Changes to an antibody Fv against a DUF5640 domain-containing protein

The target was a DUF5640 domain-containing protein from an unclassified Oribacterium.

Target sequence: MEDLEGLWSIDEITSYRFKKNGTGALVLPEHSYSFTYTLEEDILEMDFEKEKLRDSTFKVSVVDGVMNLQCLDEFFENEFVLEKSED

Starting Fv, numbered sequentially along each chain: VH: EVQLVESGGGVVQPGGSLRLSCVASGFKFNNFNMNWVRQAPGKGLEWVAFVGHSSGKKYYAESVRGRFTISRDDSKNTVFLQMDSLRPEDTAIYYCAKSMPFLDVYLELGVLDHWGQGTLVTVSS VL: QSALTQPASVSGSPGQSITISCTGTSSDVEDLDFVSWYRQHPGEAPKAIIFDVDKLPSGISNRFSGSKFGNTASLTISGLQAEDEADYYCAAEGKPGRVLFGGGTKVTVL

In silico complex, binder last:
Amino acid sequence: MEDLEGLWSIDEITSYRFKKNGTGALVLPEHSYSFTYTLEEDILEMDFEKEKLRDSTFKVSVVDGVMNLQCLDEFFENEFVLEKSED
Amino acid sequence: EVQLVESGGGVVQPGGSLRLSCVASGFKFNNFNMNWVRQAPGKGLEWVAFVGHSSGKKYYAESVRGRFTISRDDSKNTVFLQMDSLRPEDTAIYYCAKSMPFLDVYLELGVLDHWGQGTLVTVSS
Amino acid sequence: QSALTQPASVSGSPGQSITISCTGTSSDVEDLDFVSWYRQHPGEAPKAIIFDVDKLPSGISNRFSGSKFGNTASLTISGLQAEDEADYYCAAEGKPGRVLFGGGTKVTVL
């Protein structure tokens, strides 16, 4: 959990925020989508408040301010590369 | 700033082939799904094809299935549309479009937040 | 041909409000919870003006607003101006991985 804390950029205007208390948000310039999460070893589970956003499970790694997320849903094999931002 | 620049349009006879390219900049290309959307002269928008970023999943409109192939090269920030067995009804401006980042995992084609200027494909006899 | 039905045209005078409807009429439409709206001026590429039913992208005037009721989404343009004259398209998710566009609505400012 402490390894994930902070603001992680997916592009110039979009970030994922993770807080130590197991909450977070997908952050856009004028909007955000809140979620809760758990981290067990390297398995991240995210549960969005908005029902139509799919809950997501990722294999996560963090190296030198870069977060890699590998989707573990058998129907979606997406990966993300996020860079830590200053808050 | 996000930029998408299409190229490769032109005039071709029915049954011919064309390959469209779209070069992207201003965002982390390999984090985003990409789309082709077309618009025939005087008509509305028609979604054509989708390619997922890491999974490489591909979806096609029924009108082009089996004739068009979408692909991407993340090292060149480029998405392609190979169009084979072209028909007069494929005549259109073809737009490259980027998905919004926040719904990539669940709603892969949710919102097309940035579009290129388009490239014209004319299929005429 | 469209699984999303829009009126062909809507007109209004400067300063008025107009509303464009978008109704899911086909089993191919999953739902309208993530409806988006695109504006296209003549000779230009479409531009997203509404996402997620009622959210405005950065730089889009708050004269544009969106709503949804049942299987109908609506785009409202308040304080109609000459530059609002354009084609407007709704879009929604169809089968997984597919986008459905409405047939488009031509807005005329009288």

Every structure and effect on binding here was predicted computationally, and none was measured.

The first trial swapped in light-chain L56I, and the binder was predicted to bind much like the starting design, which stayed the incumbent. This CDR-L2 residue hydrogen-bonded to target H31 through its backbone both before and after, so the side chain's branching probably mattered little.

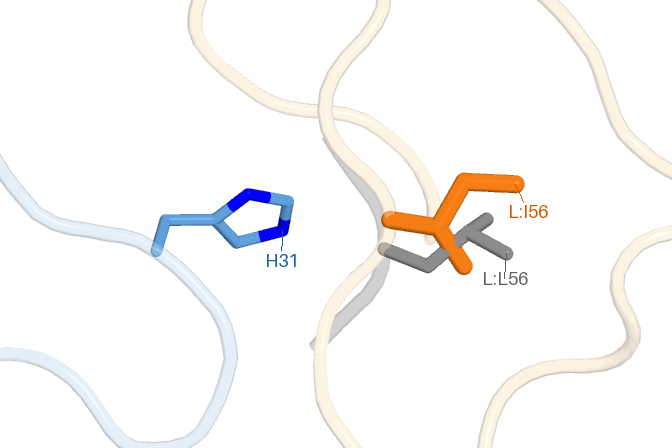
Light-chain L56I beside target H31, with the old side chain gray, the new one orange and target residues blue. These views use one predicted model apiece and draw its polar contacts as dashes; the text follows the consensus of the predictions, so the two can differ.

For predicted binding, heavy-chain H53R + light-chain D33P was harmful. The CDR-H2 histidine had rested against target N78 and E79, hydrogen-bonding to the E79 backbone, while the CDR-L1 aspartate had formed a salt bridge with target K52. The variant could not be placed reliably. Arginine's length or proline's rigidity and lack of charge could each have been responsible.

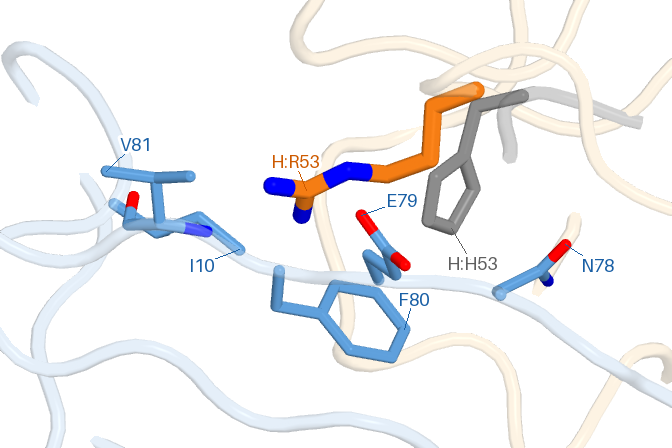
Heavy-chain H53R with target I10, N78, E79, F80 and V81.

Light-chain D52T likely made a looser binder than the incumbent. This CDR-L2 aspartate had served two target residues, hydrogen-bonding to Y33 and pairing with the positive charge of K50. Threonine gave no dependable pose, which suggests that a neutral hydroxyl was a poor substitute for the carboxylate.

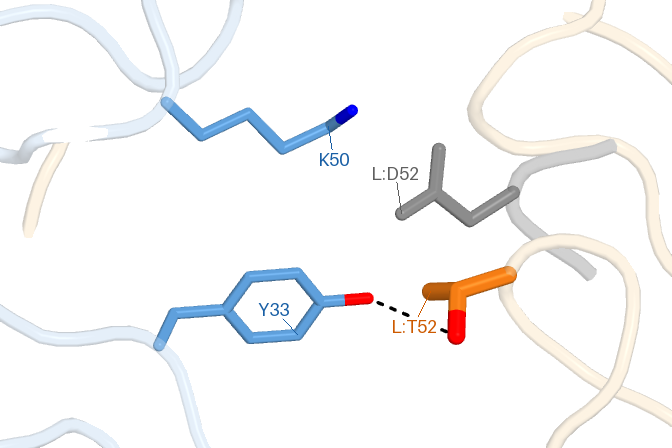
Light-chain D52T with target Y33 and K50.

The next trial made heavy-chain L103I + light-chain D33T, and the predicted outcome was essentially no change. In CDR-H3, the leucine had held no consistent contact, whereas isoleucine nestled against target I10, Y16, F58 and F80 and made a backbone hydrogen bond to Y16. The threonine still touched target K52 but lacked the salt bridge. Gain and loss may have cancelled, and the incumbent stayed.

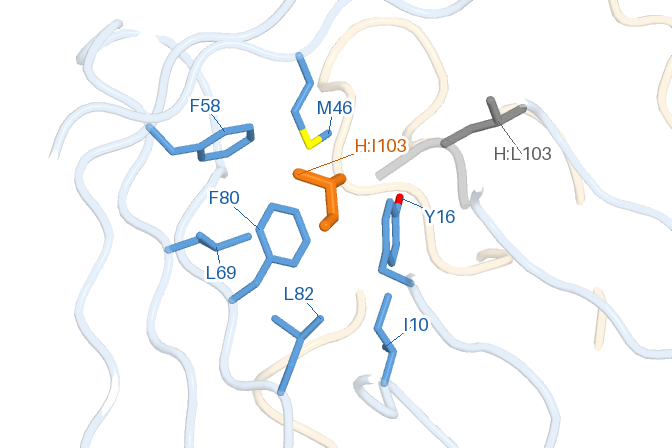
Heavy-chain L103I, with the old binder laid onto the new pose, among target I10, Y16, M46, F58, L69, F80 and L82.

With heavy-chain N31L + Y106S swapped in, the binder ended up weaker in the prediction. The CDR-H1 asparagine had hydrogen-bonded to the backbone of target I10 and V81, and the CDR-H3 tyrosine had leaned on target R54. Leucine has no polar side-chain group and serine has little surface to offer, so both were suspects, but the pose was too uncertain to say more.

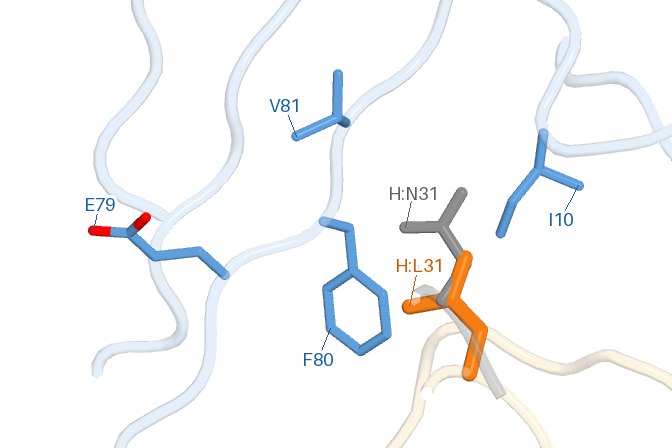
Heavy-chain N31L with target I10, E79, F80 and V81.

Heavy-chain S54Y + P101Y was detrimental to modelled binding. The CDR-H2 serine had hydrogen-bonded to the backbone of target E77 and E79, and the CDR-H3 proline had sat against target I10 and T14. No reliable complex emerged. Large rings may have crowded these close approaches, though neither was tested alone.

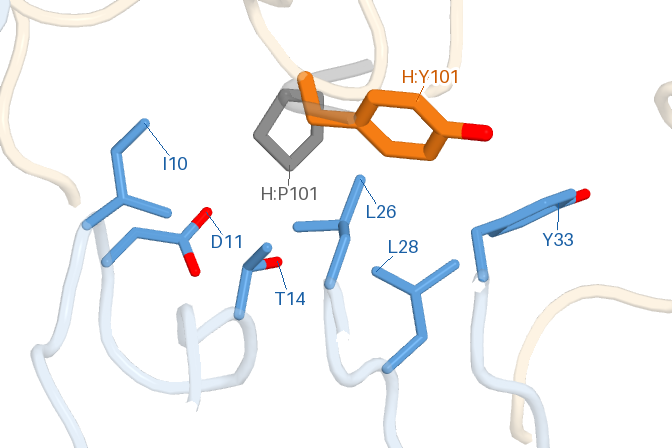
Heavy-chain P101Y, laid onto the earlier design's pose, with target I10, D11, T14, L26, L28 and Y33.

Heavy-chain H53N likely made a tighter binder, and it became the incumbent. Asparagine kept the histidine's hydrogen bond to the target E79 backbone, added one to target N78, and touched target F80. A compact amide, able both to donate and to accept hydrogen bonds, apparently suited this junction of loop and strand better than the ring.

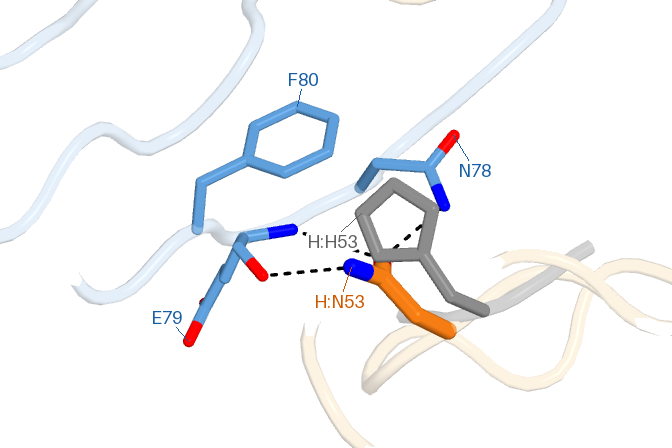
Heavy-chain H53N with target N78, E79 and F80.

Then came heavy-chain V105A + light-chain K55N, and the computed outcome was a decline. Position 105 in CDR-H3 moved its contact from target D73 to F76, while the CDR-L2 residue stayed against target H31. Elsewhere, heavy-chain K28 lost its hydrogen bond to the target S9 backbone, and light-chain D33 and F51 stopped packing against target K52 and H31, respectively. The smaller side chains may have loosened the fit indirectly.

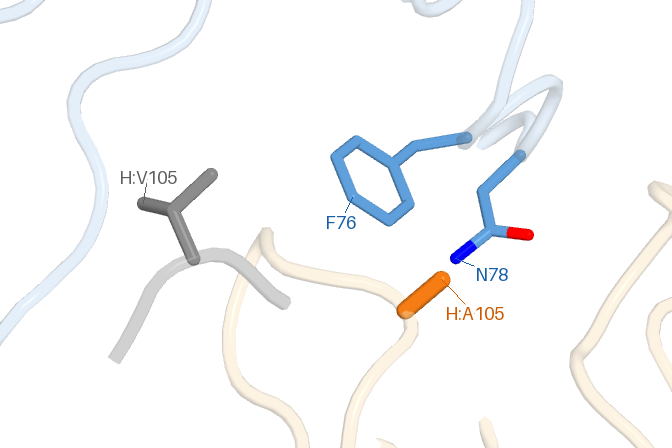
Heavy-chain V105A, with the old binder laid onto the new pose, near target F76 and N78.

Swapping in heavy-chain L103F left predicted binding about level, and the change was not kept. In this incumbent, the leucine lay against target Y16, F58 and F80, whereas phenylalanine found no lasting contact. Heavy-chain M100 picked up target L28, but heavy-chain F102 lost target Y33 and heavy-chain K28 lost its bond to target S9. These contacts did not explain the even result.

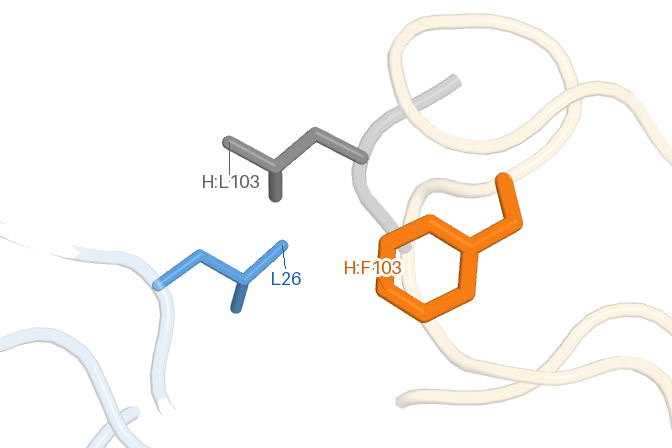
Heavy-chain L103F, with the old binder laid onto the new pose, near target L26.

For predicted binding, heavy-chain N53Y + S55Y was very harmful. It removed the asparagine that bonded to target N78 and E79, along with a serine lying against target E77, and no trustworthy pose remained. As in the earlier pairs containing heavy-chain H53R or S54Y, bulk at the tip of CDR-H2 was a plausible but unisolated cause.

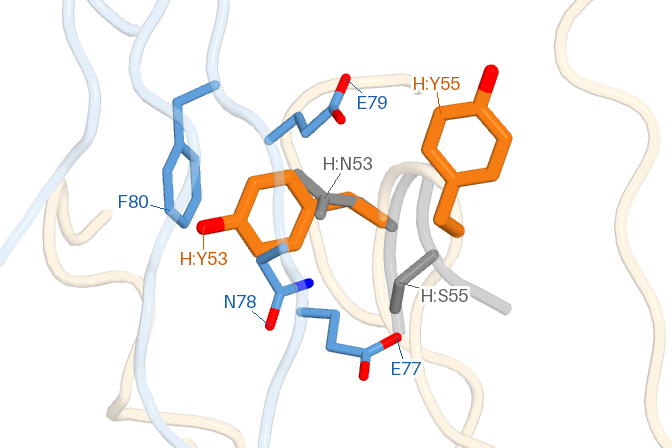
Heavy-chain N53Y + S55Y, laid onto the earlier design's pose, with target E77, N78, E79 and F80.

Heavy-chain F32H + V105T likely tightened binding, and the pair joined the incumbent. In CDR-H1, phenylalanine had only pressed against target D11, while histidine also hydrogen-bonded to it, a more natural match for a carboxylate. Threonine shifted from target D73 to F76, but so had alanine, so that shift alone was an unlikely explanation. Heavy-chain K57 gained a salt bridge with target E77, while heavy-chain K28 and F102 lost their links to target S9 and Y33. Neither change could be credited separately.

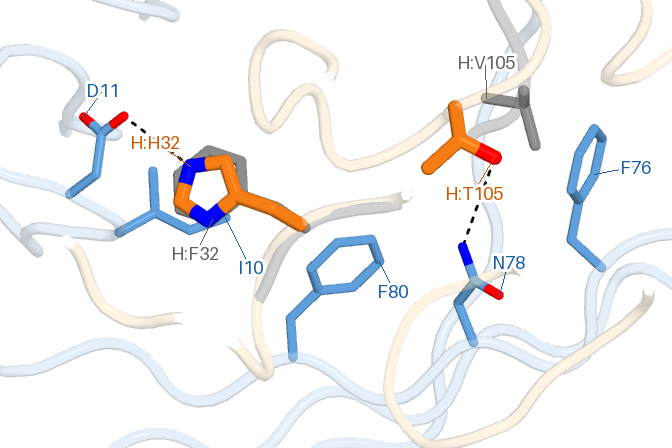
Heavy-chain F32H + V105T, with the old binder laid onto the new pose, beside target I10, D11, F76, N78 and F80.

Another trial made heavy-chain N31V alone, and the predicted outcome was a steep decline. Valine touched target F80 but lost the hydrogen bonds to the backbone of target I10 and V81, and the pose moved. Heavy-chain K28 traded its salt bridge with target E83 for a backbone bond to target D11, and heavy-chain N33 and N53 lost bonds to target N78 and E79. New packing by heavy-chain F102 did not compensate. Together with the N31L pair, this suggested that the amide anchored the binder.

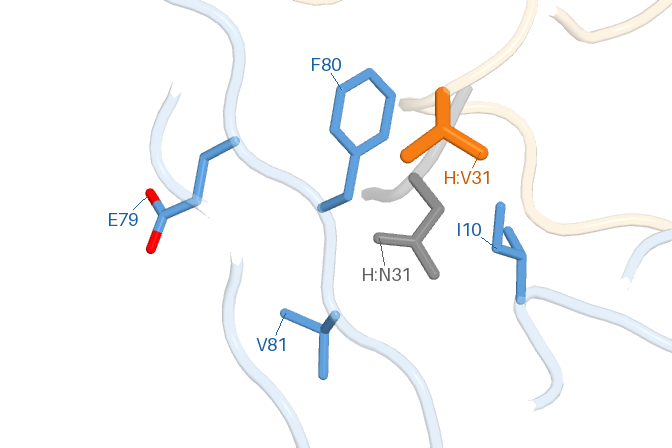
Heavy-chain N31V with target I10, E79, F80 and V81.

With heavy-chain S54T + G56K swapped in, the binder ended up stronger in the prediction and became the incumbent. The serine had been hydrogen-bonding to the target E79 backbone; threonine bonded to the E77 backbone and packed against N78 and E79. Glycine had only grazed target F76, whereas lysine lay along target E77, though without a salt bridge. Heavy-chain N53 gained a backbone bond to target N78, and heavy-chain Y59 settled against target F76. Either change may have helped CDR-H2 fit this acidic loop.

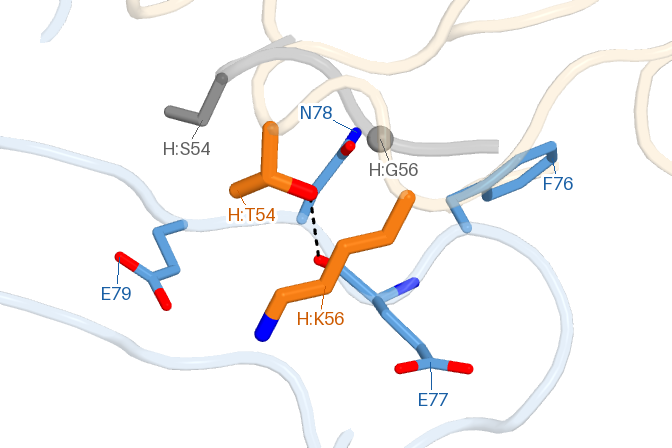
Heavy-chain S54T + G56K with target F76, E77, N78 and E79.

Heavy-chain Y59F + light-chain F34L hurt modelled binding. Without its hydroxyl, the CDR-H2 ring still met target F76 but lost a hydrogen bond to the target F75 backbone. The CDR-L1 phenylalanine had covered target K50, K52 and L53, whereas leucine only brushed the lysines. Heavy-chain L107 also lost target Y33, and heavy-chain L109 and light-chain P96 lost target F76. Either change could have caused the decline.

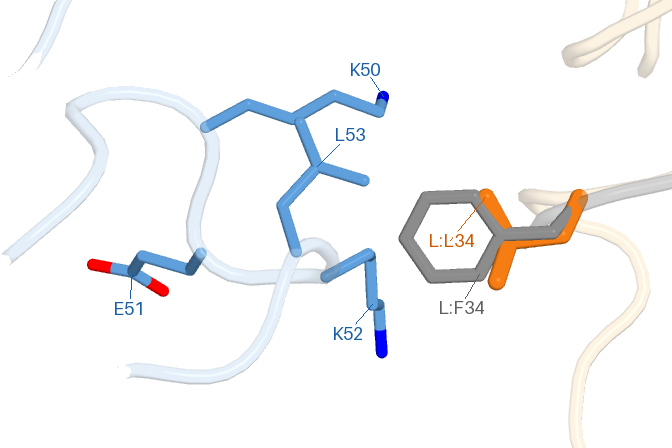
Light-chain F34L with target K50, E51, K52 and L53.

Heavy-chain N30L + light-chain G97V likely made a much looser binder. The CDR-H1 asparagine had skimmed target E79 and V81, and leucine kept no regular contact. The CDR-L3 glycine had grazed target F76, and valine instead met F75. Despite a new salt bridge from heavy-chain K98 to target D11, heavy-chain N33 and N53 lost bonds to target N78, and heavy-chain F50 lost target F76. Such peripheral residues may have mattered by shaping their loops.

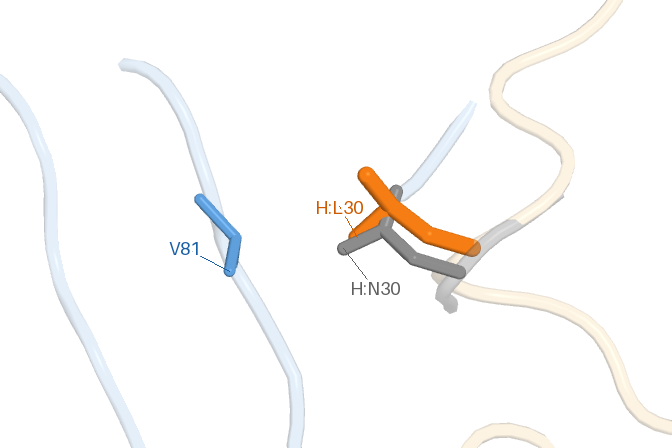
Heavy-chain N30L near target V81.

The best design overall carried heavy-chain F32H + H53N + S54T + G56K + V105T and the original light chain. It had a confidently modelled interface and was predicted to bind far better than the start.

Final Fv: VH: EVQLVESGGGVVQPGGSLRLSCVASGFKFNNHNMNWVRQAPGKGLEWVAFVGNTSKKKYYAESVRGRFTISRDDSKNTVFLQMDSLRPEDTAIYYCAKSMPFLDTYLELGVLDHWGQGTLVTVSS VL: QSALTQPASVSGSPGQSITISCTGTSSDVEDLDFVSWYRQHPGEAPKAIIFDVDKLPSGISNRFSGSKFGNTASLTISGLQAEDEADYYCAAEGKPGRVLFGGGTKVTVL

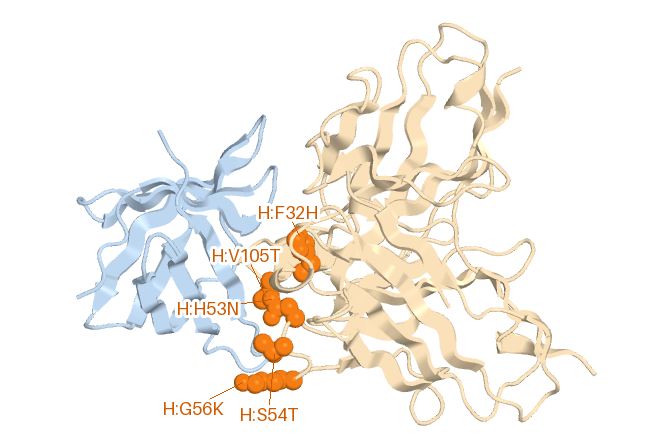
The final complex, with the target pale blue, the binder pale orange and side chains that differ from the start as orange spheres.

Against this target, the predictions favored polar side chains that could reach its exposed backbone. The clearest cases were heavy-chain N31, bonding to target I10 and V81, and heavy-chain N53 beside target N78 and E79. Paired changes also supported a small hydroxyl at heavy-chain 54, lysine at 56, tyrosine at 59 and histidine at 32, facing target D11.

The final model placed hydrophobic CDR-H3 residues on the target's strands, with heavy-chain F102 on target L26 and L28 and heavy-chain L103 among target Y16, M46, F58, L69 and F80, although position 103 tolerated substitution. Target F76 was ringed by heavy-chain F50, Y59, T105 and L109 and light-chain P96. Target K50 and K52 were met by acidic light-chain D31, D33 and D52 and the ring of light-chain F34, with D52 the best-supported requirement.

The predictions argued against an aliphatic residue at heavy-chain 31 and against losing the light-chain D52 carboxylate. Less certainly, because the changes came in pairs, they disfavored large side chains at heavy-chain 53 to 55 or 101, and hydrophobic replacements at heavy-chain 30 or light-chain 97.